A lysine on one strand of the target, a YgiW/YdeI family stress tolerance OB fold protein from Burkholderia, sits amid a cluster of side chains from the starting nanobody. The structures here are models, and every outcome is a prediction drawn from them rather than a measurement.

Target sequence: MKKLIVVMTLVSACINAFADDSPSAAAHTESVTVKQLLASGVDDQPAMLRGHITKPLGDDKYVFTDGTGELVVKVKRKLLPNGQSVAPERTVELTGKWDHEKSPEQSKLKVKQLRLIP

Starting nanobody: QVQLQESGGGLVQPGGSLRLSCAASGSIPSSDIMGWYRQDPGKGRELVALIISETLTYYAGSVKGRFTISRDNAKNTVYLEMSSLKPEDTAVYYCNAYRLKRYGKSDEFWGQGTQVTVSS

The predicted pose of the binder on its target:
Amino acid sequence: MKKLIVVMTLVSACINAFADDSPSAAAHTESVTVKQLLASGVDDQPAMLRGHITKPLGDDKYVFTDGTGELVVKVKRKLLPNGQSVAPERTVELTGKWDHEKSPEQSKLKVKQLRLIP
Amino acid sequence: QVQLQESGGGLVQPGGSLRLSCAASGSIPSSDIMGWYRQDPGKGRELVALIISETLTYYAGSVKGRFTISRDNAKNTVYLEMSSLKPEDTAVYYCNAYRLKRYGKSDEFWGQGTQVTVSS
């Protein structure tokens, strides 16, 4: 009887620890459009965008578009294939967190993962 | 093919003002990213300002608060209003148009440049 109580306690503890980390992870990142993110995005919101990286702005920042609008993304060099910017013709999937600021030029998606779409 | 022609450059004293113009040889779609770059001799081109969309402009930190980019779609013209000019602003200024089309294909167009010299 004591062994069953211990097993139930361990299962409960694992569920709580897993729930605290997993719901905010990439597995639950919502796919959104640029327009949706600009209109209703909240600070630190996880987001997944699909579209094109276009003009570089310096400081690891770029203009990004998916055809619904434009926004700034920050893509650290380590996330770029071969440390080089992606050609604007390539479709990419960007997963990251929305950094919402009063000035639109200061708002950006802080990218955590970049995937090239075939 | 779009052709861009800059004008308005010249010699000005520190603290002075200039207005650069960039006339396009045809209609510039509002979806084009229009901007200004500058280049010192022997260096690469440096971004100065962009009009990314109707609601999004971008300025390099070195010019923020002193320069203003604007566009007049009826005149197919982009402007750079420069104020509080410093010797460090001395450069050839280039107009740029960037167009994303054809499933992500892109075109980029450059003007020939206009010289801005800020000197006592």

Numbering runs sequentially along each chain, with no antibody scheme. That lysine, the target's K55, takes hydrogen bonds from the binder's Y37 and N96 and forms a salt bridge with its E108. Each mutant is built on and compared with the template, the best design so far.

## Y58E and K105D

Might the Y58E, K105D mutant be expected to bind more poorly? Yes, far poorer binding is expected. In the template, Y58 of CDR2 rests against the target's L57 and hydrogen bonds to its backbone, while K105 of CDR3 lies against the target's E89. The mutant cannot be placed reliably. Losing the ring or bringing an acid near E89 could each be responsible.

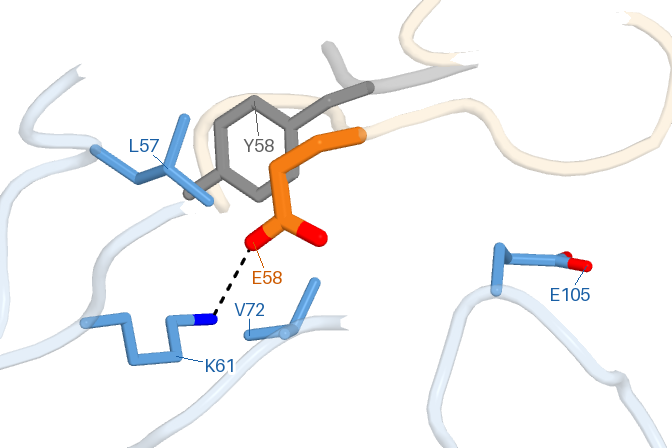
Y58E with the target's L57, K61, V72 and E105; in close-ups, the old side chain is gray, the new one orange and target residues blue. In every panel, a dashed line is a polar contact in that particular model; the text counts only contacts that most of the models share.

## Y98Q

Is Y98Q worth ordering? Not on this prediction: binding drops sharply. The ring of Y98, in CDR3, covers the target's T54 and K55, and with glutamine no dependable complex emerges. A flexible amide probably cannot replace that broad, flat surface.

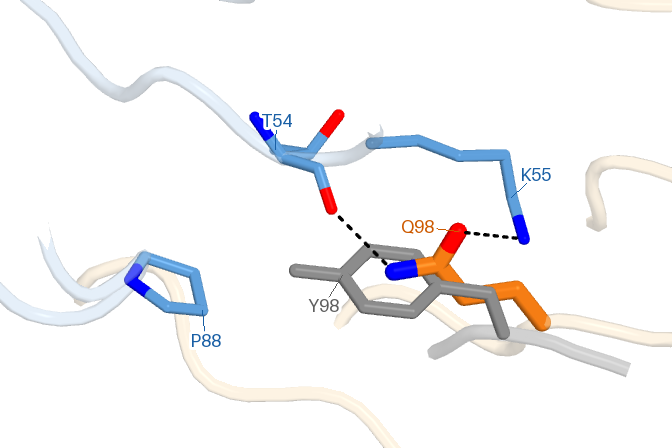
Y98Q with the target's T54, K55 and P88.

## S53H and G104L

Verdict on S53H with G104L? Strongly detrimental, by prediction. S53 in CDR2 only grazes the target's E70, and G104 in CDR3 its E89, yet the mutant's placement is uncertain. Such light contacts explain little, though larger side chains might disturb either loop.

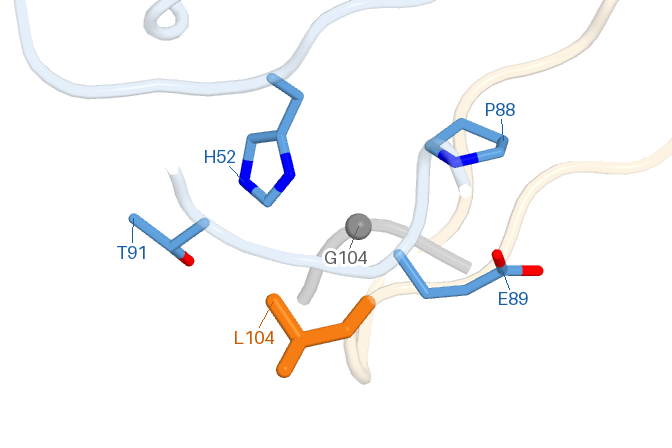
G104L, laid onto the earlier design's pose, with the target's H52, P88, E89 and T91.

## I33F

How would affinity compare if I33F were the only swap? It is predicted to be higher. I33, in CDR1, leans on the target's K55. Phenylalanine keeps that contact and also reaches the target's V63 and E70, apparently filling space that isoleucine leaves open. This mutant becomes the template.

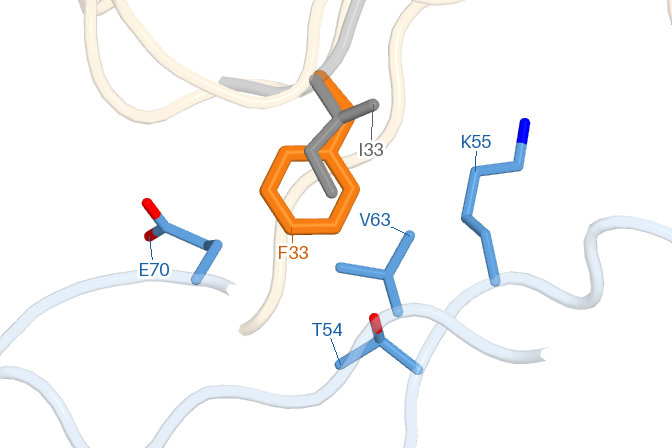
I33F with the target's T54, K55, V63 and E70.

## F33Y and Y98F

Does F33Y with Y98F hurt binding? No, it is predicted to help. Y33 keeps the phenylalanine's contacts and now also touches and hydrogen bonds to the target's T54. F98 still covers the target's T54 and K55 and adds P88. Elsewhere, the binder's L56 gains contact with the target's E70, and its S106 a hydrogen bond to E89.

A hydroxyl may suit position 33, where it has a partner, and be dispensable at 98, but neither swap can be credited alone. Both carry forward into the new template.

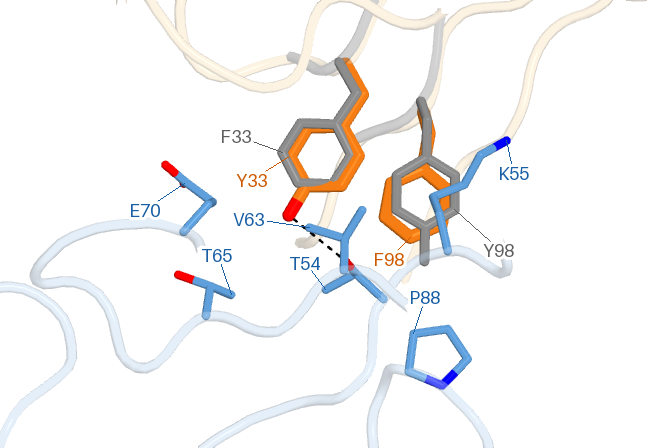
F33Y and Y98F with the target's T54, K55, V63, T65, E70 and P88.

## Y33S

Is Y33S predicted to improve on the template? No, it is a large step backward. Y33 spans the target's T54, K55, V63 and E70, whereas the serine mutant has no trustworthy position on the target. Serine retains a hydroxyl but presumably lacks the reach and surface of the ring.

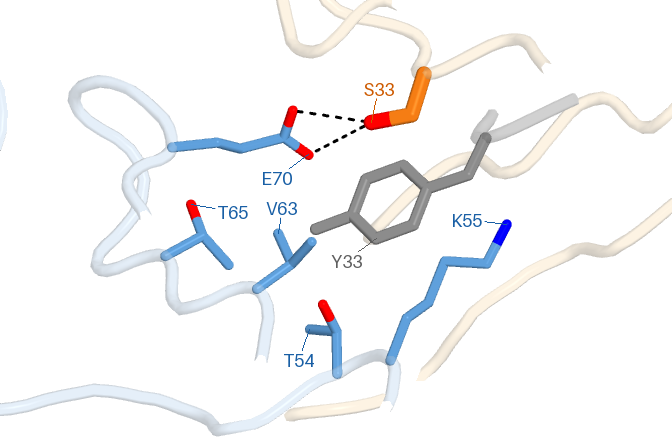
Y33S with the target's T54, K55, V63, T65 and E70.

## S53T and T57F

Might S53T with T57F be expected to weaken binding? Yes, greatly. These CDR2 positions only brush the target, S53 at E70 and T57 at E105, and neither replacement keeps a consistent contact. The binder's L56 also loses touch with the target's L71, hinting that added bulk unsettles the loop.

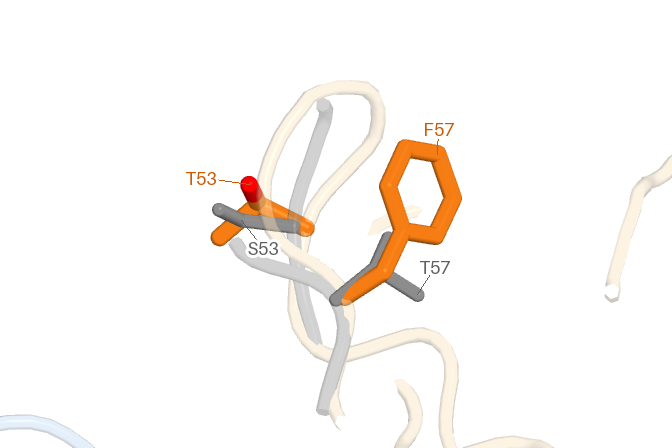
S53T and T57F, with the old binder laid onto the new pose and no target residue close enough to draw.

## Y58F and G104P

For someone choosing what to order, is Y58F with G104P better or worse? Much worse, by prediction. In the template, Y58 rests on the target's L57 and G104 skims its E89, while the mutant yields no credible arrangement. Phenylalanine keeps the ring, and proline restricts a backbone that glycine leaves free, so CDR3 shape is a plausible cause, though the lost hydroxyl cannot be excluded.

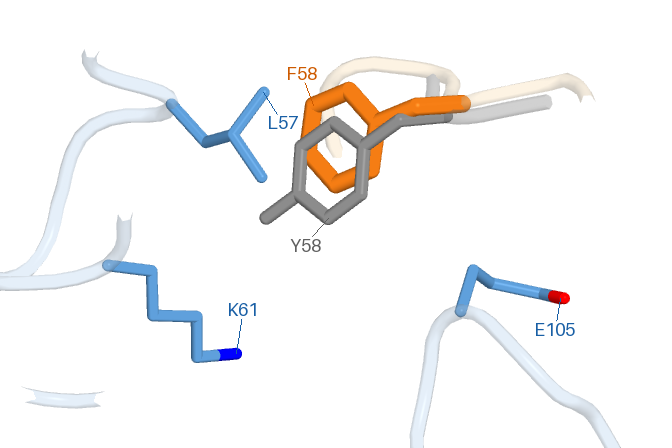
Y58F, laid onto the earlier design's pose, with the target's L57, K61 and E105.

## Y33M and Y58E

What is the verdict on Y33M with Y58E? The prediction is heavily detrimental. The binder sits differently, with M33 meeting the target's L57 and E105 instead of the tyrosine's patch around K55. E58 gives up the ring's contact with the target's L57 and lies near its D59, a like charge. Either lost ring, or that repulsion, may contribute.

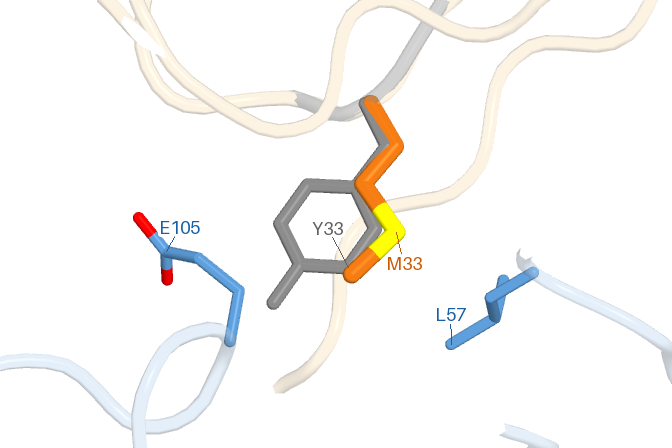
Y33M, with the old binder laid onto the new pose, beside the target's L57 and E105.

## L56I and S106D

Imagine the template with just L56I and S106D: how would affinity compare? The expected affinity is far lower. L56 in CDR2 nestles among the target's E70, L71, P104 and E105, while S106 in CDR3 hydrogen bonds to its E89 through both backbone and side chain. The mutant's binding mode is unresolved. Aspartate could repel E89, and isoleucine could fit poorly.

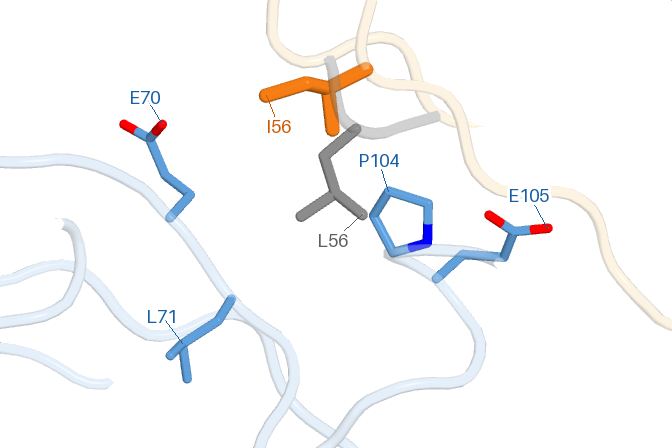
L56I, laid onto the earlier design's pose, with the target's E70, L71, P104 and E105.

## F98Q and L100Q

Do F98Q and L100Q together hurt binding? Yes, badly, according to the prediction. Q98 hydrogen bonds to the target's K55 and the backbone of T54, but loses the ring's contact with P88. Q100 merely grazes the target's T54, where leucine lay against H52 and P88.

The binder's K105 gains contact with the target's E89, but its N96 loses the hydrogen bond to K55, and its S106 one to E89. The new polar contacts seem a poor trade for nonpolar cover, in keeping with Y98Q.

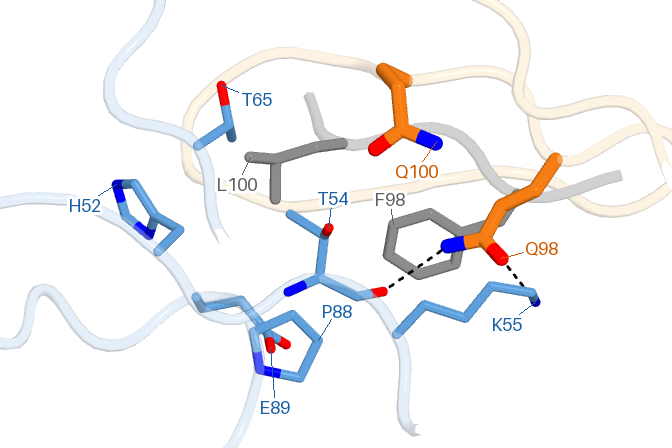
F98Q and L100Q with the target's H52, T54, K55, T65, P88 and E89.

## L56I

Would L56I alone be a predicted improvement? No, a major setback. Isoleucine holds none of leucine's contacts with the target's E70, L71, P104 and E105 steadily. The binder shifts, and its I52 comes away from the target's V63. Since the two side chains are equally large and similarly greasy, branching next to the backbone is the likely problem. This swap could suffice to explain the earlier result with S106D.

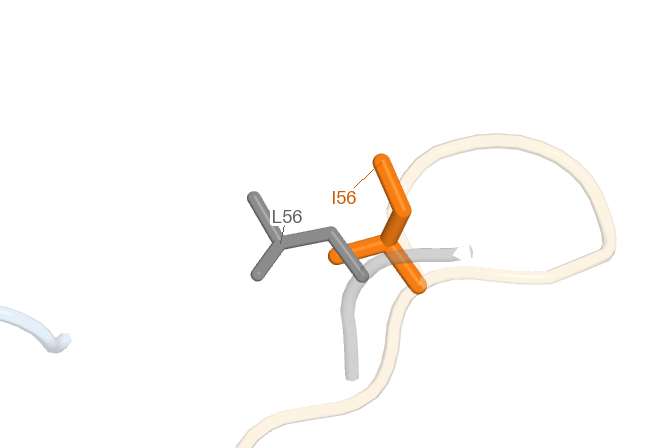
L56I, with the old binder laid onto the new pose and no target residue near enough to draw.

## N96G

Might N96G be expected to bind more poorly? Yes, by a wide margin. N96, at the base of CDR3, hydrogen bonds to the target's K55, and the glycine mutant cannot be positioned with any certainty. It removes a partner for the lysine's charged tip and may also loosen the loop.

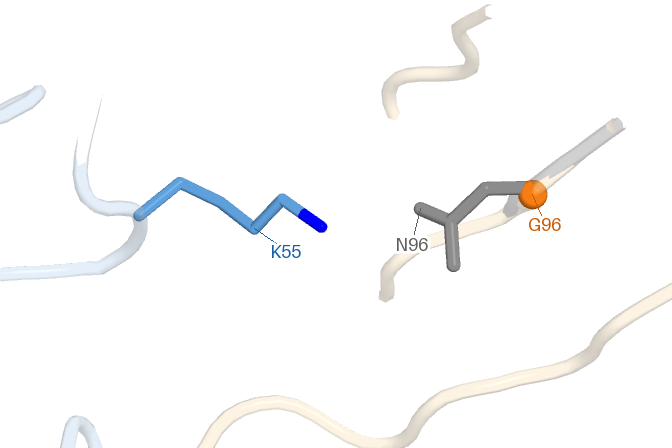
N96G, laid onto the earlier design's pose, with the target's K55.

## T57K and N96L

Should T57K with N96L go on an order list? Not by prediction, since binding falls steeply. The binder's K57, like threonine before it, only brushes the target's E105. L96 cannot accept asparagine's hydrogen bond and scarcely meets the target's K55, which also loses its bond to the binder's Y37. Together with N96G, this suggests that the lysine needs a polar partner here, although T57K may share the blame.

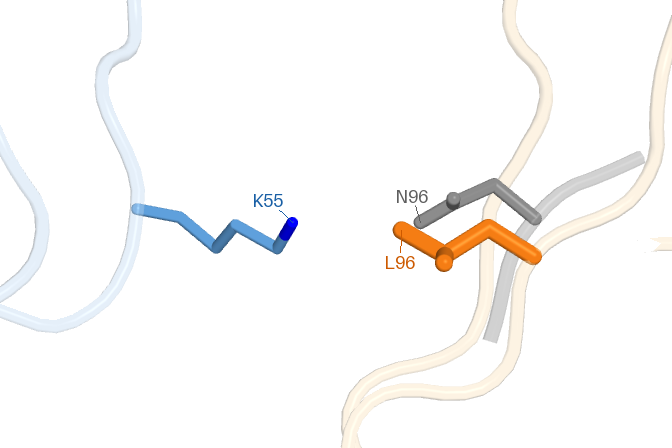
N96L with the target's K55.

## L56D and K105R

And the verdict on L56D with K105R? Severely detrimental in the model. The binder adopts another orientation, and D56 keeps no lasting hold on the target. Position 105 trades faint contact with the target's E89 for faint contact with E70. Aspartate seems ill suited to leucine's place between the target's acidic E70 and E105, but its effect is not isolated.

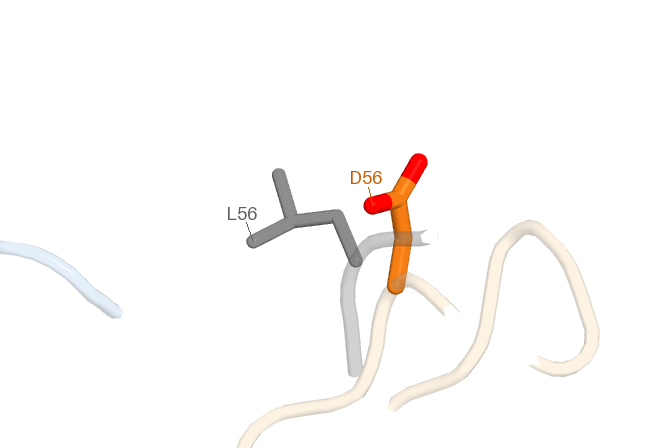
L56D, with the old binder laid onto the new pose and no target residue within drawing range.

## T57W and S106K

How would affinity compare with only T57W and S106K changed? It is computed to be much lower. W57, for all its size, just skims the target's E105, as threonine does. K106 gives up serine's hydrogen bonds to the target's E89 and only grazes P88. Opposite charge apparently does not replace those bonds, though the tryptophan may also cost something.

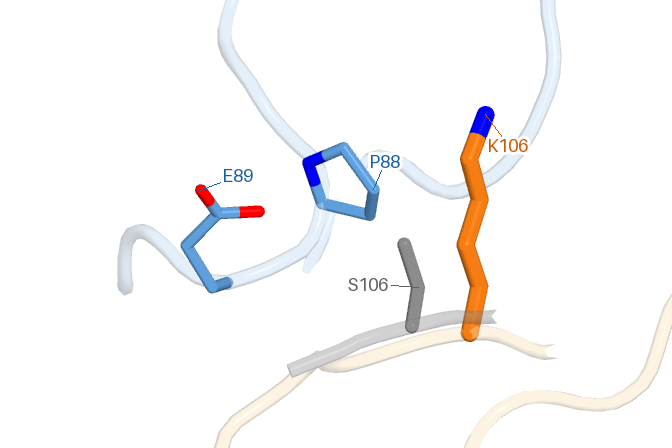
S106K with the target's P88 and E89.

## What this target wants

The best design is the F33Y, Y98F mutant, which differs from the start by I33Y and Y98F. It is predicted to bind far better than the starting nanobody, and its interface is modelled with confidence.

Final sequence: QVQLQESGGGLVQPGGSLRLSCAASGSIPSSDYMGWYRQDPGKGRELVALIISETLTYYAGSVKGRFTISRDNAKNTVYLEMSSLKPEDTAVYYCNAFRLKRYGKSDEFWGQGTQVTVSS

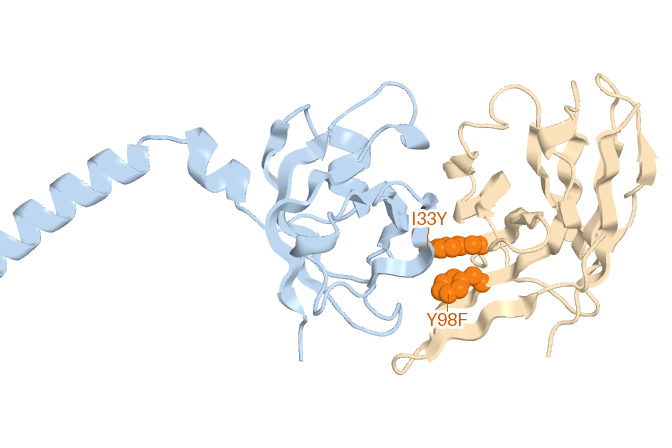
The whole final complex, with the target pale blue, the binder pale orange and side chains that differ from the start as orange spheres.

The predictions favor surrounding the target's K55 with both rings and polar partners. Aromatic side chains at binder positions 33 and 98 cover it and its neighbors, with Y33 also hydrogen bonding to the target's T54. The binder's N96 and the unvaried Y37 and E108 meet its charged tip.

Around that center, they favor leucine specifically at binder position 56, against the target's E70, L71, P104 and E105. Support is less direct for keeping L100 against the target's H52 and P88, Y58 against L57, and S106 bonded to E89, since these change only in pairs. The binder's L47 and I52, and the salt bridge from its K64 to the target's E105, also contribute contacts but go untested.

The predictions argue against replacing the rings with small or flexible side chains, removing the amide at 96, or branching position 56 beside the backbone. More tentatively, they discourage acids near the target's acidic residues and extra bulk at binder positions 53, 57 and 104.